The residue to notice at this site is a tryptophan, a broad aromatic surface at the end of a target helix, with methionine, leucine and alanine side chains nearby and several charged residues around them. The target is a LuxR family transcriptional regulator from Cyanobacteriota, possibly only one domain of it. The binder is a 78-residue minibinder made of three helices. Every structure and every binding effect described here came out of a computation; nothing was measured at the bench.

Target sequence: MDLNLQPRGDRGRLKEVEALLAGSSIVACMGDRLTLASFGMAVPIWSHLRAAVTTAEEALERVREHNPDLLIATEDLEQGYGIALVQAVERLHPPTRTLIFLRRENPLVVNEALEAGADGVMFVSSIGQARGDFLKALECTRDGGVYYPEVVREMARESSPQDAATQKLLQDLSERELDVLKALTTGLSNREIAEHLVVSSETVKSHVSAIIGKLGVRDRTQAAIMAIRHGGQLIPSS

Starting binder: SEEIEEAKEFFKFMEENYKDEKPDFVDPEELEAIEEFMKKFKKLLSSGNPVEKIDKLTLDFIEKMLKISEEKEKKKKK

Predicted starting complex, target first:
Amino acid sequence: MDLNLQPRGDRGRLKEVEALLAGSSIVACMGDRLTLASFGMAVPIWSHLRAAVTTAEEALERVREHNPDLLIATEDLEQGYGIALVQAVERLHPPTRTLIFLRRENPLVVNEALEAGADGVMFVSSIGQARGDFLKALECTRDGGVYYPEVVREMARESSPQDAATQKLLQDLSERELDVLKALTTGLSNREIAEHLVVSSETVKSHVSAIIGKLGVRDRTQAAIMAIRHGGQLIPSS
Amino acid sequence: SEEIEEAKEFFKFMEENYKDEKPDFVDPEELEAIEEFMKKFKKLLSSGNPVEKIDKLTLDFIEKMLKISEEKEKKKKK
């Protein structure tokens, strides 16, 4: 699978972020105000922000109030826990997509964020780069996909126990279903999967539905998370 | 201190991306507020001011930016 995303200049990347955010609304929740300000200066999101808060309780209130398209959070907050906030939003506000930027770059925290169902998991160290993870996360999640960069996927696999039951479920998928699932874990949209596999987008949707059913998970995000954490050699991390 | 070093790095990023011309997709009022915040932040760092003053300055900046966004949304709903 060849994902040739041609780099543009830093100004071109910022313009793409603005285009991807057109008509979208954001609630941001981070551990301190300087981090919130720095994030906003690194990426042109201010016209899309409805709230920028530092506690989980305030973030939940703002999510209820604004029904945002996007929650952006860090794990450590002034009060509360950002991964628990992500989990609550995923459960209570399903249309809201969740992106979490982790300060702690360790496998246990990465897996905690994945277990919460975050649609994108990235590191704070990647904020401030126009060509960085945030633009890729917006591109991947816009159409219902996920974004887990290679380093995140590798950490998830390293800290997850071998699970023979999950391996059997994955082995019972058809070859086409497994190809679709692999593509989901790398952040491809249904349209991109259809192009790579030379099938219709409706065929891809059918495969995604079948995968969700066979794996016994809630949605495509959970299917991708299960595959990344427990897929073994059937789902390579690189 | 880590947050301060991150902010300095983001300030450098912001300056490098807009040094030649101001992009027309960034609201001029937002850009003015960002420039004012950066100037005041650098002044506080050089004077050795306490973290509480930096937090207050940052809160005021965020509130100003959110107010600009809210005003723009009201204009769109007309």

The tryptophan is the target's W46. In the starting model, the binder's F61 and M65, both on helix 3, packed against it, while S69 hydrogen-bonded to the backbone around it. Helix 1 and helix 2 covered the target's L34, A37 and M41. Each mutant below was built on the running best at that point.

### Mutant 1: E3Y + A7V + F25V + F61L

Two of these substitutions were on helix 1: E3 sat near the target's D32, a like charge, and A7 packed on L34. F25, in the loop after helix 1, covered L14, K15 and E18, and F61 packed on A37 and W46. The combination was predicted to destabilize the complex, so the start remained the running best. V7 kept L34, but Y3 found no steady partner, V25 held only L14, and L61 swapped A37 and W46 for M41. A likely reason is that the smaller side chains at 25 and 61 covered less of the target.

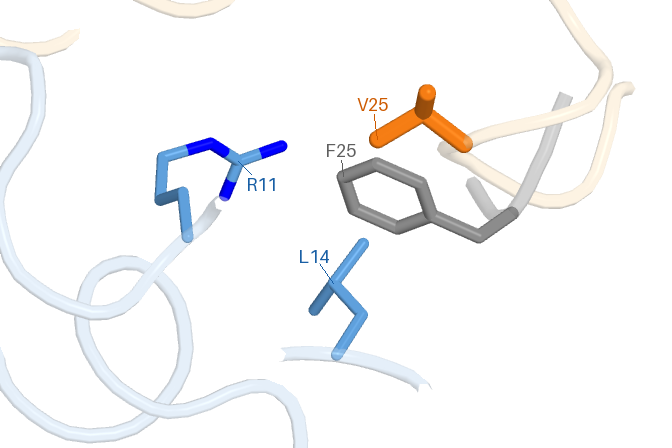
Close-up of F25V with the target's R11 and L14, the old binder laid onto the new pose; the old side chain is gray, the new one orange and the target's residues blue. These views use one predicted model apiece and draw its polar contacts as dashes; the text counts only contacts that most of the models share.

### Mutant 2: E6R

E6, on helix 1, formed a salt bridge with the target's R103. This single substitution reversed its charge. It was predicted to stabilize the complex and became the running best. R6 gave up R103, paired with D32 instead and also packed on M1. The gain probably reflects the new pairing of opposite charges with D32.

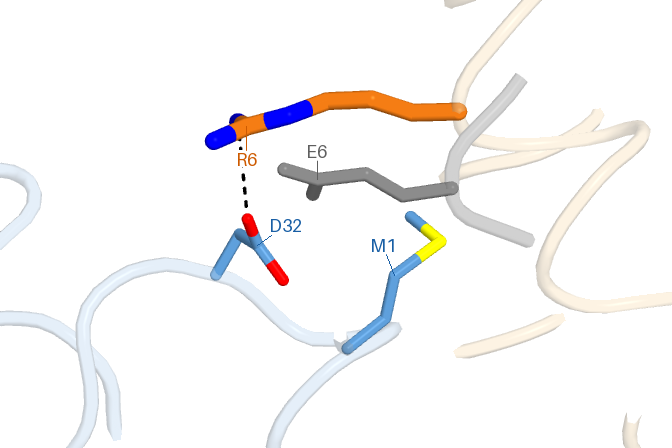
Close-up of E6R with the target's M1 and D32, the old binder laid onto the new pose.

### Mutant 3: F13I + E16R + D24R + M65H

In the running best, F13 packed on the target's S38, the backbone of E16 hydrogen-bonded to R8, D24 in the loop formed a salt bridge with R11, and M65 packed on W46. Together, the four substitutions were predicted to destabilize the complex strongly, and they were dropped. H65 stayed on W46, but I13 and R24 had no steady contact, R16 only came near R11, and the whole pose shifted. Putting positive charge at 16 and 24, close to a target arginine, may have contributed.

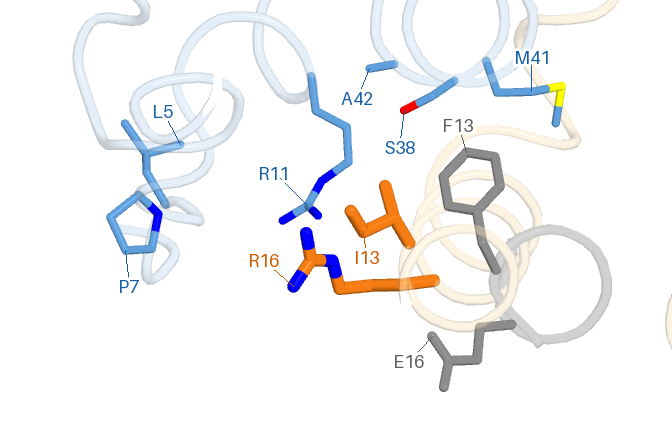
Close-up of F13I and E16R with the target's L5, P7, R11, S38, M41 and A42.

### Mutant 4: F41E + F61W + M65R + S69L

F41, on helix 2, packed on L34. The other three sites were on helix 3: F61 packed on A37, M41 and W46, M65 packed on W46, and S69 hydrogen-bonded through its side chain to the backbone of W46 and S47. A large destabilization of the complex was predicted, and the running best stood. The model gave no reliable placement, so there are no new contacts to read. One plausible problem is the charge that F41E and M65R brought to greasy surfaces.

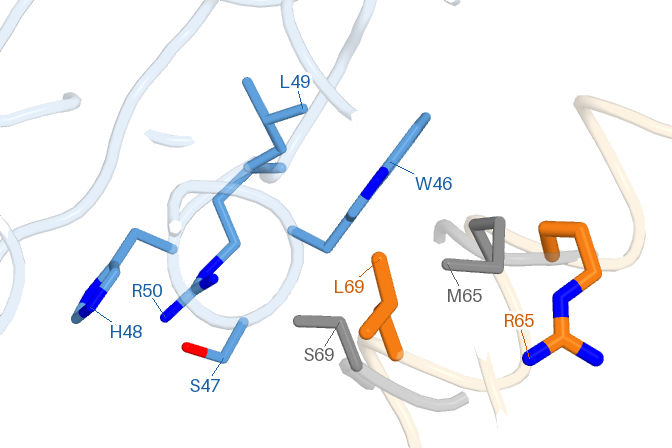
Close-up of S69L and M65R with the target's W46, S47, H48, L49 and R50, the mutant laid onto the earlier design's pose.

### Mutant 5: E9M + Y18W + M65N + L66M

E9 made only slight contact with M1. Y18, also on helix 1, packed on M41 and hydrogen-bonded to its backbone. On helix 3, M65 packed on W46, and L66 on W46 and L49. This set, too, was predicted to destabilize the complex by a wide margin and was not kept. M66 actually gained R50 and A51, and N65 stayed on W46, but W18 lost M41 and the pose moved. Losing the tyrosine's hold on M41 may be part of the explanation.

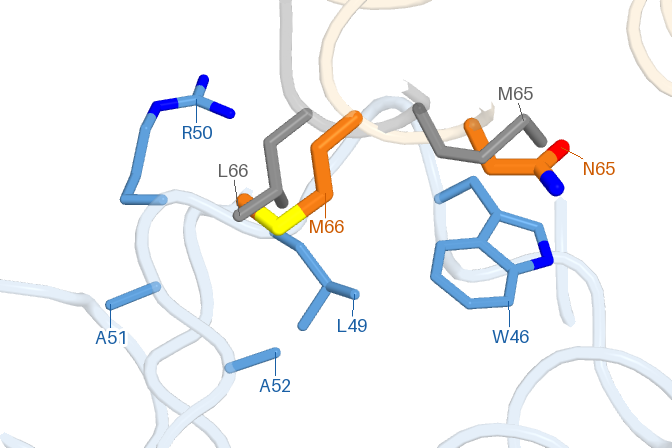
Close-up of L66M and M65N with the target's W46, L49, R50, A51 and A52.

### Mutant 6: A7D + M14G + E16L + I62Q

A7 lay lightly against L34, M14 packed on M41, and the backbone of E16 hydrogen-bonded to R8. I62, on helix 3, packed on R33, L36 and W46. The prediction was strong destabilization of the complex, leaving the running best unchanged. No trustworthy pose came back, so the new contacts are unknown. Glycine at 14 and polar glutamine at 62 would both be expected to weaken hydrophobic packing, though neither was tested alone.

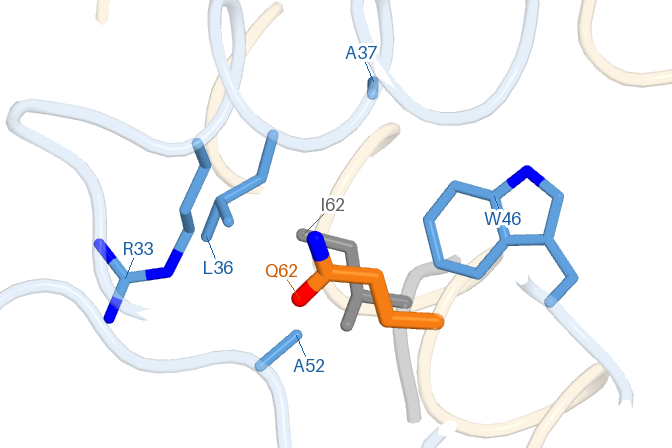
Close-up of I62Q with the target's R33, L36, A37, W46 and A52.

### Mutant 7: E21D + F25Y + I62W + S69L

E21, near the end of helix 1, formed a salt bridge with R11, and its backbone hydrogen-bonded to R8. F25 packed across P7, L14, M41, A42, V43 and P44. I62 still covered R33, L36 and W46, and S69 held the backbone of W46 and S47. Again the complex was predicted to be strongly destabilized, and the running best carried on. With no dependable placement, the cause can't be assigned. Leucine at 69 can't make the serine's side-chain hydrogen bonds, which may have mattered.

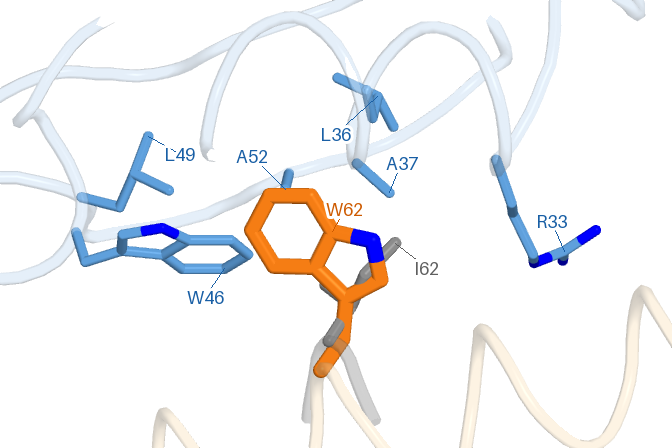
Close-up of I62W with the target's R33, L36, A37, W46, L49 and A52.

### Mutant 8: K22E + D24R + F61M + S69P

K22, on helix 1, sat loosely by R8 and R11, while D24 formed its salt bridge with R11. F61 packed on A37, M41 and W46, and S69 hydrogen-bonded to the backbone of W46 and S47. Taken together, these changes were predicted to destabilize the complex greatly, so none was carried forward. E22, R24 and P69 had no steady contacts, M61 kept only M41, and the pose shifted. The lost anchoring around W46 is a reasonable suspect.

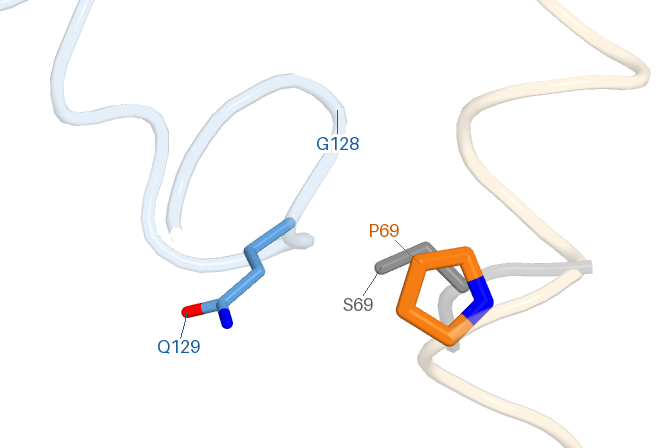
Close-up of S69P with the target's G128 and Q129, the old binder laid onto the new pose.

### Mutant 9: S69R

This mutant tested position 69 alone, replacing the small serine that packed on S47 and hydrogen-bonded to the backbone of W46 and S47. The arginine was predicted to destabilize the complex, and serine stayed. R69 still packed on S47 and hydrogen-bonded to the backbone of L49, but it sat near R50. That like charge may have been the cost.

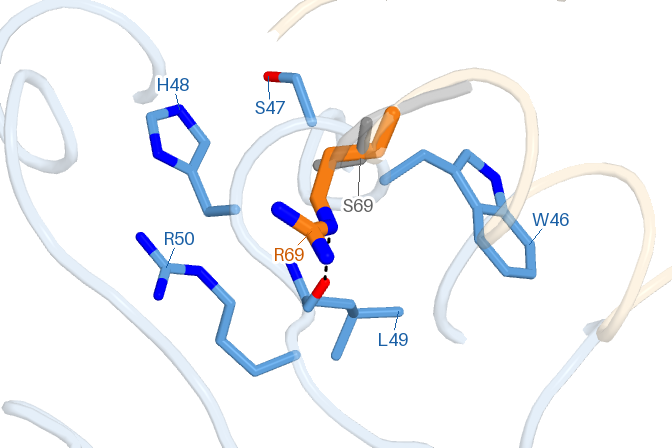
Close-up of S69R with the target's W46, S47, H48, L49 and R50.

### Mutant 10: E9R + E21I + D24E + I62L

E9 had only a slight contact with M1. E21 and D24 both formed salt bridges with R11, and the backbone of E21 also hydrogen-bonded to R8. I62 packed on R33, L36 and W46. This combination was predicted to stabilize the complex, and all four substitutions entered the running best. I21 now packed on M41, L62 kept its old contacts and added A37, and R9 and E24 touched the target only lightly. The extra hydrophobic contact probably helped, but the mutant doesn't show which substitution deserves the credit.

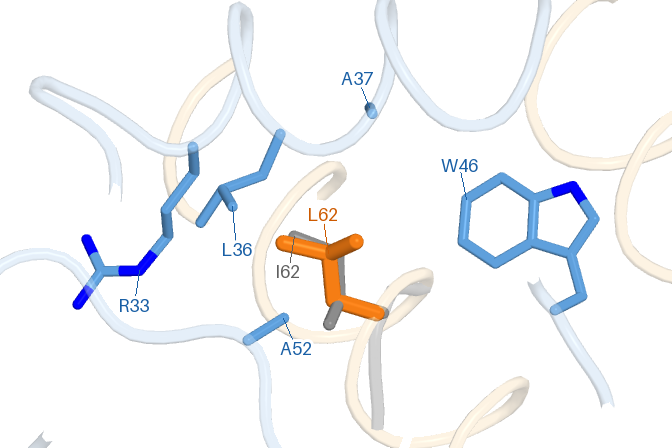
Close-up of I62L with the target's R33, L36, A37, W46 and A52.

### Mutant 11: E16P + Y18E + D20N + L62K

In the new running best, E16 lightly touched R8, Y18 packed on M41, D20 formed a salt bridge with R11, and L62 packed on R33, L36, A37 and W46. The complex was predicted to be strongly destabilized, and the substitutions were discarded. The model couldn't place the binder reliably. Lysine at 62 would put a positive charge near R33 in a mostly hydrophobic patch, a likely contributor.

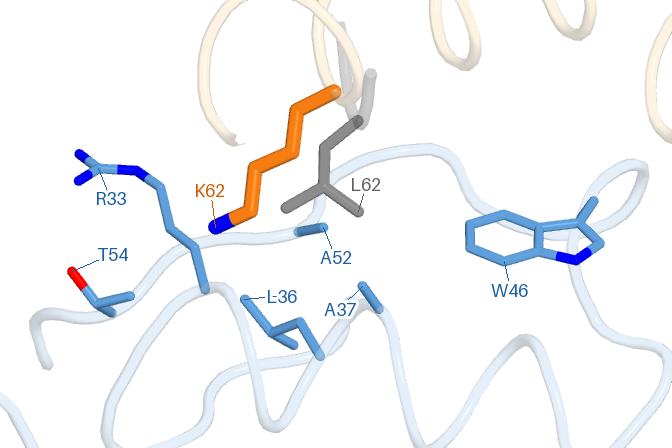
Close-up of L62K with the target's R33, L36, A37, W46, A52 and T54, the mutant laid onto the earlier design's pose.

### Mutant 12: S69R

The same substitution was tried again on the newer background, where S69 packed on S47 and hydrogen-bonded to R50 and to the backbone of S47 and L49. This time it was predicted to leave the stability of the complex about the same, so the running best was kept. R69 packed on S47 and R50 and held the backbone of L49, again with its charge near R50's. The contacts don't explain why the arginine cost less here than before.

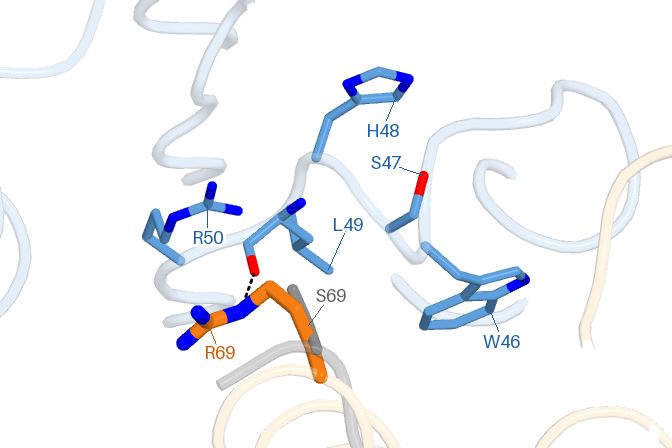
Close-up of S69R with the target's W46, S47, H48, L49 and R50.

### Mutant 13: M14N

M14, on the target-facing side of helix 1, packed on A37, S38 and M41. Asparagine there was predicted to destabilize the complex, and methionine was retained. N14 kept M41 but lost A37 and S38. A shorter, polar side chain is probably a poorer match for this surface.

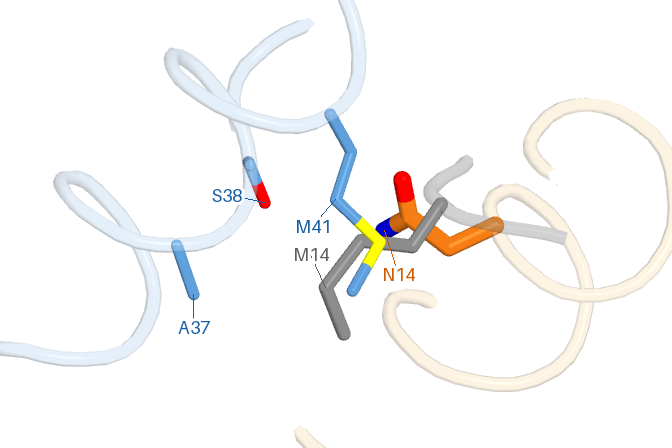
Close-up of M14N with the target's A37, S38 and M41.

### Mutant 14: F10L + P23G + F25M + F37Y

F10, on helix 1, packed on L3, L34, T35 and S38, and F25 on L14, K15, E18 and P44. P23 had no steady contact, and F37, on helix 2, packed on A37 and M41. The predicted stability of the complex barely moved, and the running best stayed in place. L10 kept only L34 and M25 just grazed L14, while Y37 held both partners. R6 gained a hydrogen bond to T35, which may have offset some of the lost packing.

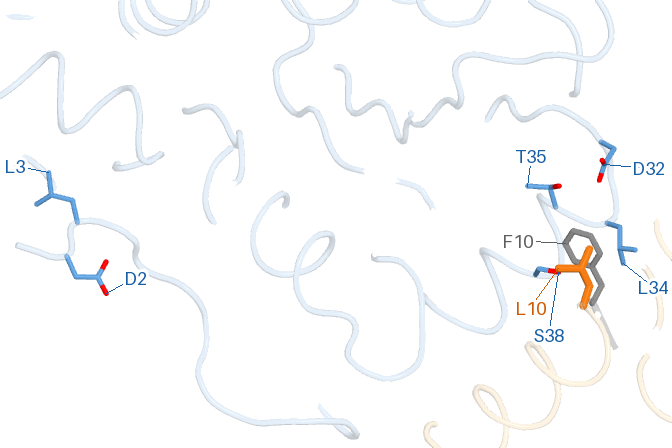
Close-up of F10L with the target's D2, L3, D32, L34, T35 and S38.

### Mutant 15: F10L + D20E + F25M + K77A

F10 and F25 started from the same contacts as before. D20 formed a salt bridge with R11, and K77, far along helix 3, touched nothing steadily. Once more the complex was predicted to be neither clearly stabilized nor destabilized, so nothing was carried forward. L10 again kept only L34, M25 held L14 and K15, and E20 paired with both R11 and R131. Since longer glutamate kept the negative charge, it probably preserved that pairing.

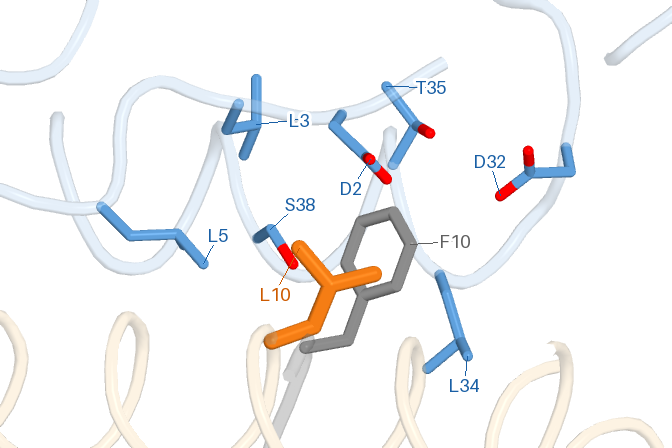
Close-up of F10L with the target's D2, L3, L5, D32, L34, T35 and S38.

### The design that came out ahead

The overall best was the running best from mutant 10, carrying E6R + E9R + E21I + D24E + I62L. Compared with the start, it was predicted to stabilize the complex strongly.

Final binder: SEEIERAKRFFKFMEENYKDIKPEFVDPEELEAIEEFMKKFKKLLSSGNPVEKIDKLTLDFLEKMLKISEEKEKKKKK

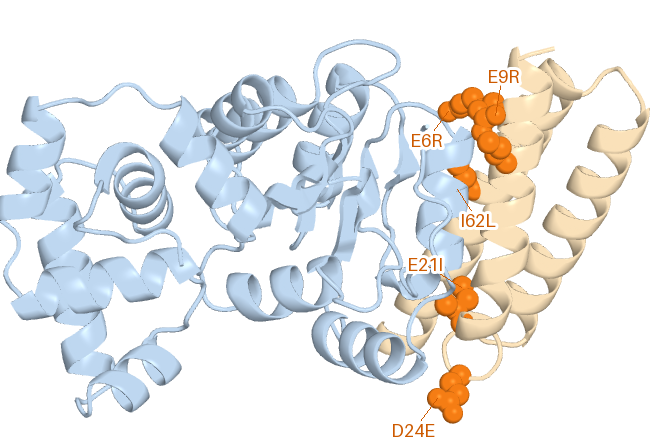
The whole final complex, with the target pale blue, the binder pale orange, and the side chains that differ from the start shown as orange spheres.

### What this target wants from a binder

The predictions favor a hydrophobic helix 3 against the target's W46, A37 and L36. F61, L62 and M65 carry that contact, with L66 beside them on L49, R50 and A51. At 62, leucine appeared in a stabilizing mutant, while glutamine, tryptophan and lysine appeared only in strongly destabilizing ones, always with other changes. Replacements at 61 and 65 also fared badly, but never alone.

Around M41 and L34, the predictions favor large hydrophobic or aromatic side chains at 10, 14, 18, 37 and 41. M14 has the clearest support, because M14N was tested alone. Leucine at 10 and methionine at 25 were tolerated together, so phenylalanine isn't strictly required at either.

Charge should be matched locally. Arginine at 6 suits D32, the best-isolated gain of the run. An acid at 20 suits R11, and D55 and E73 pair with R33 and R50. Arginine at 24, near R11, appeared only in strongly destabilizing combinations. At 69, a small side chain that can hydrogen-bond is the safer choice: arginine alone was harmful on one background and neutral on another, while leucine and proline appeared only in failing combinations. Above all, avoid placing polar or charged groups against the W46 and M41 surfaces.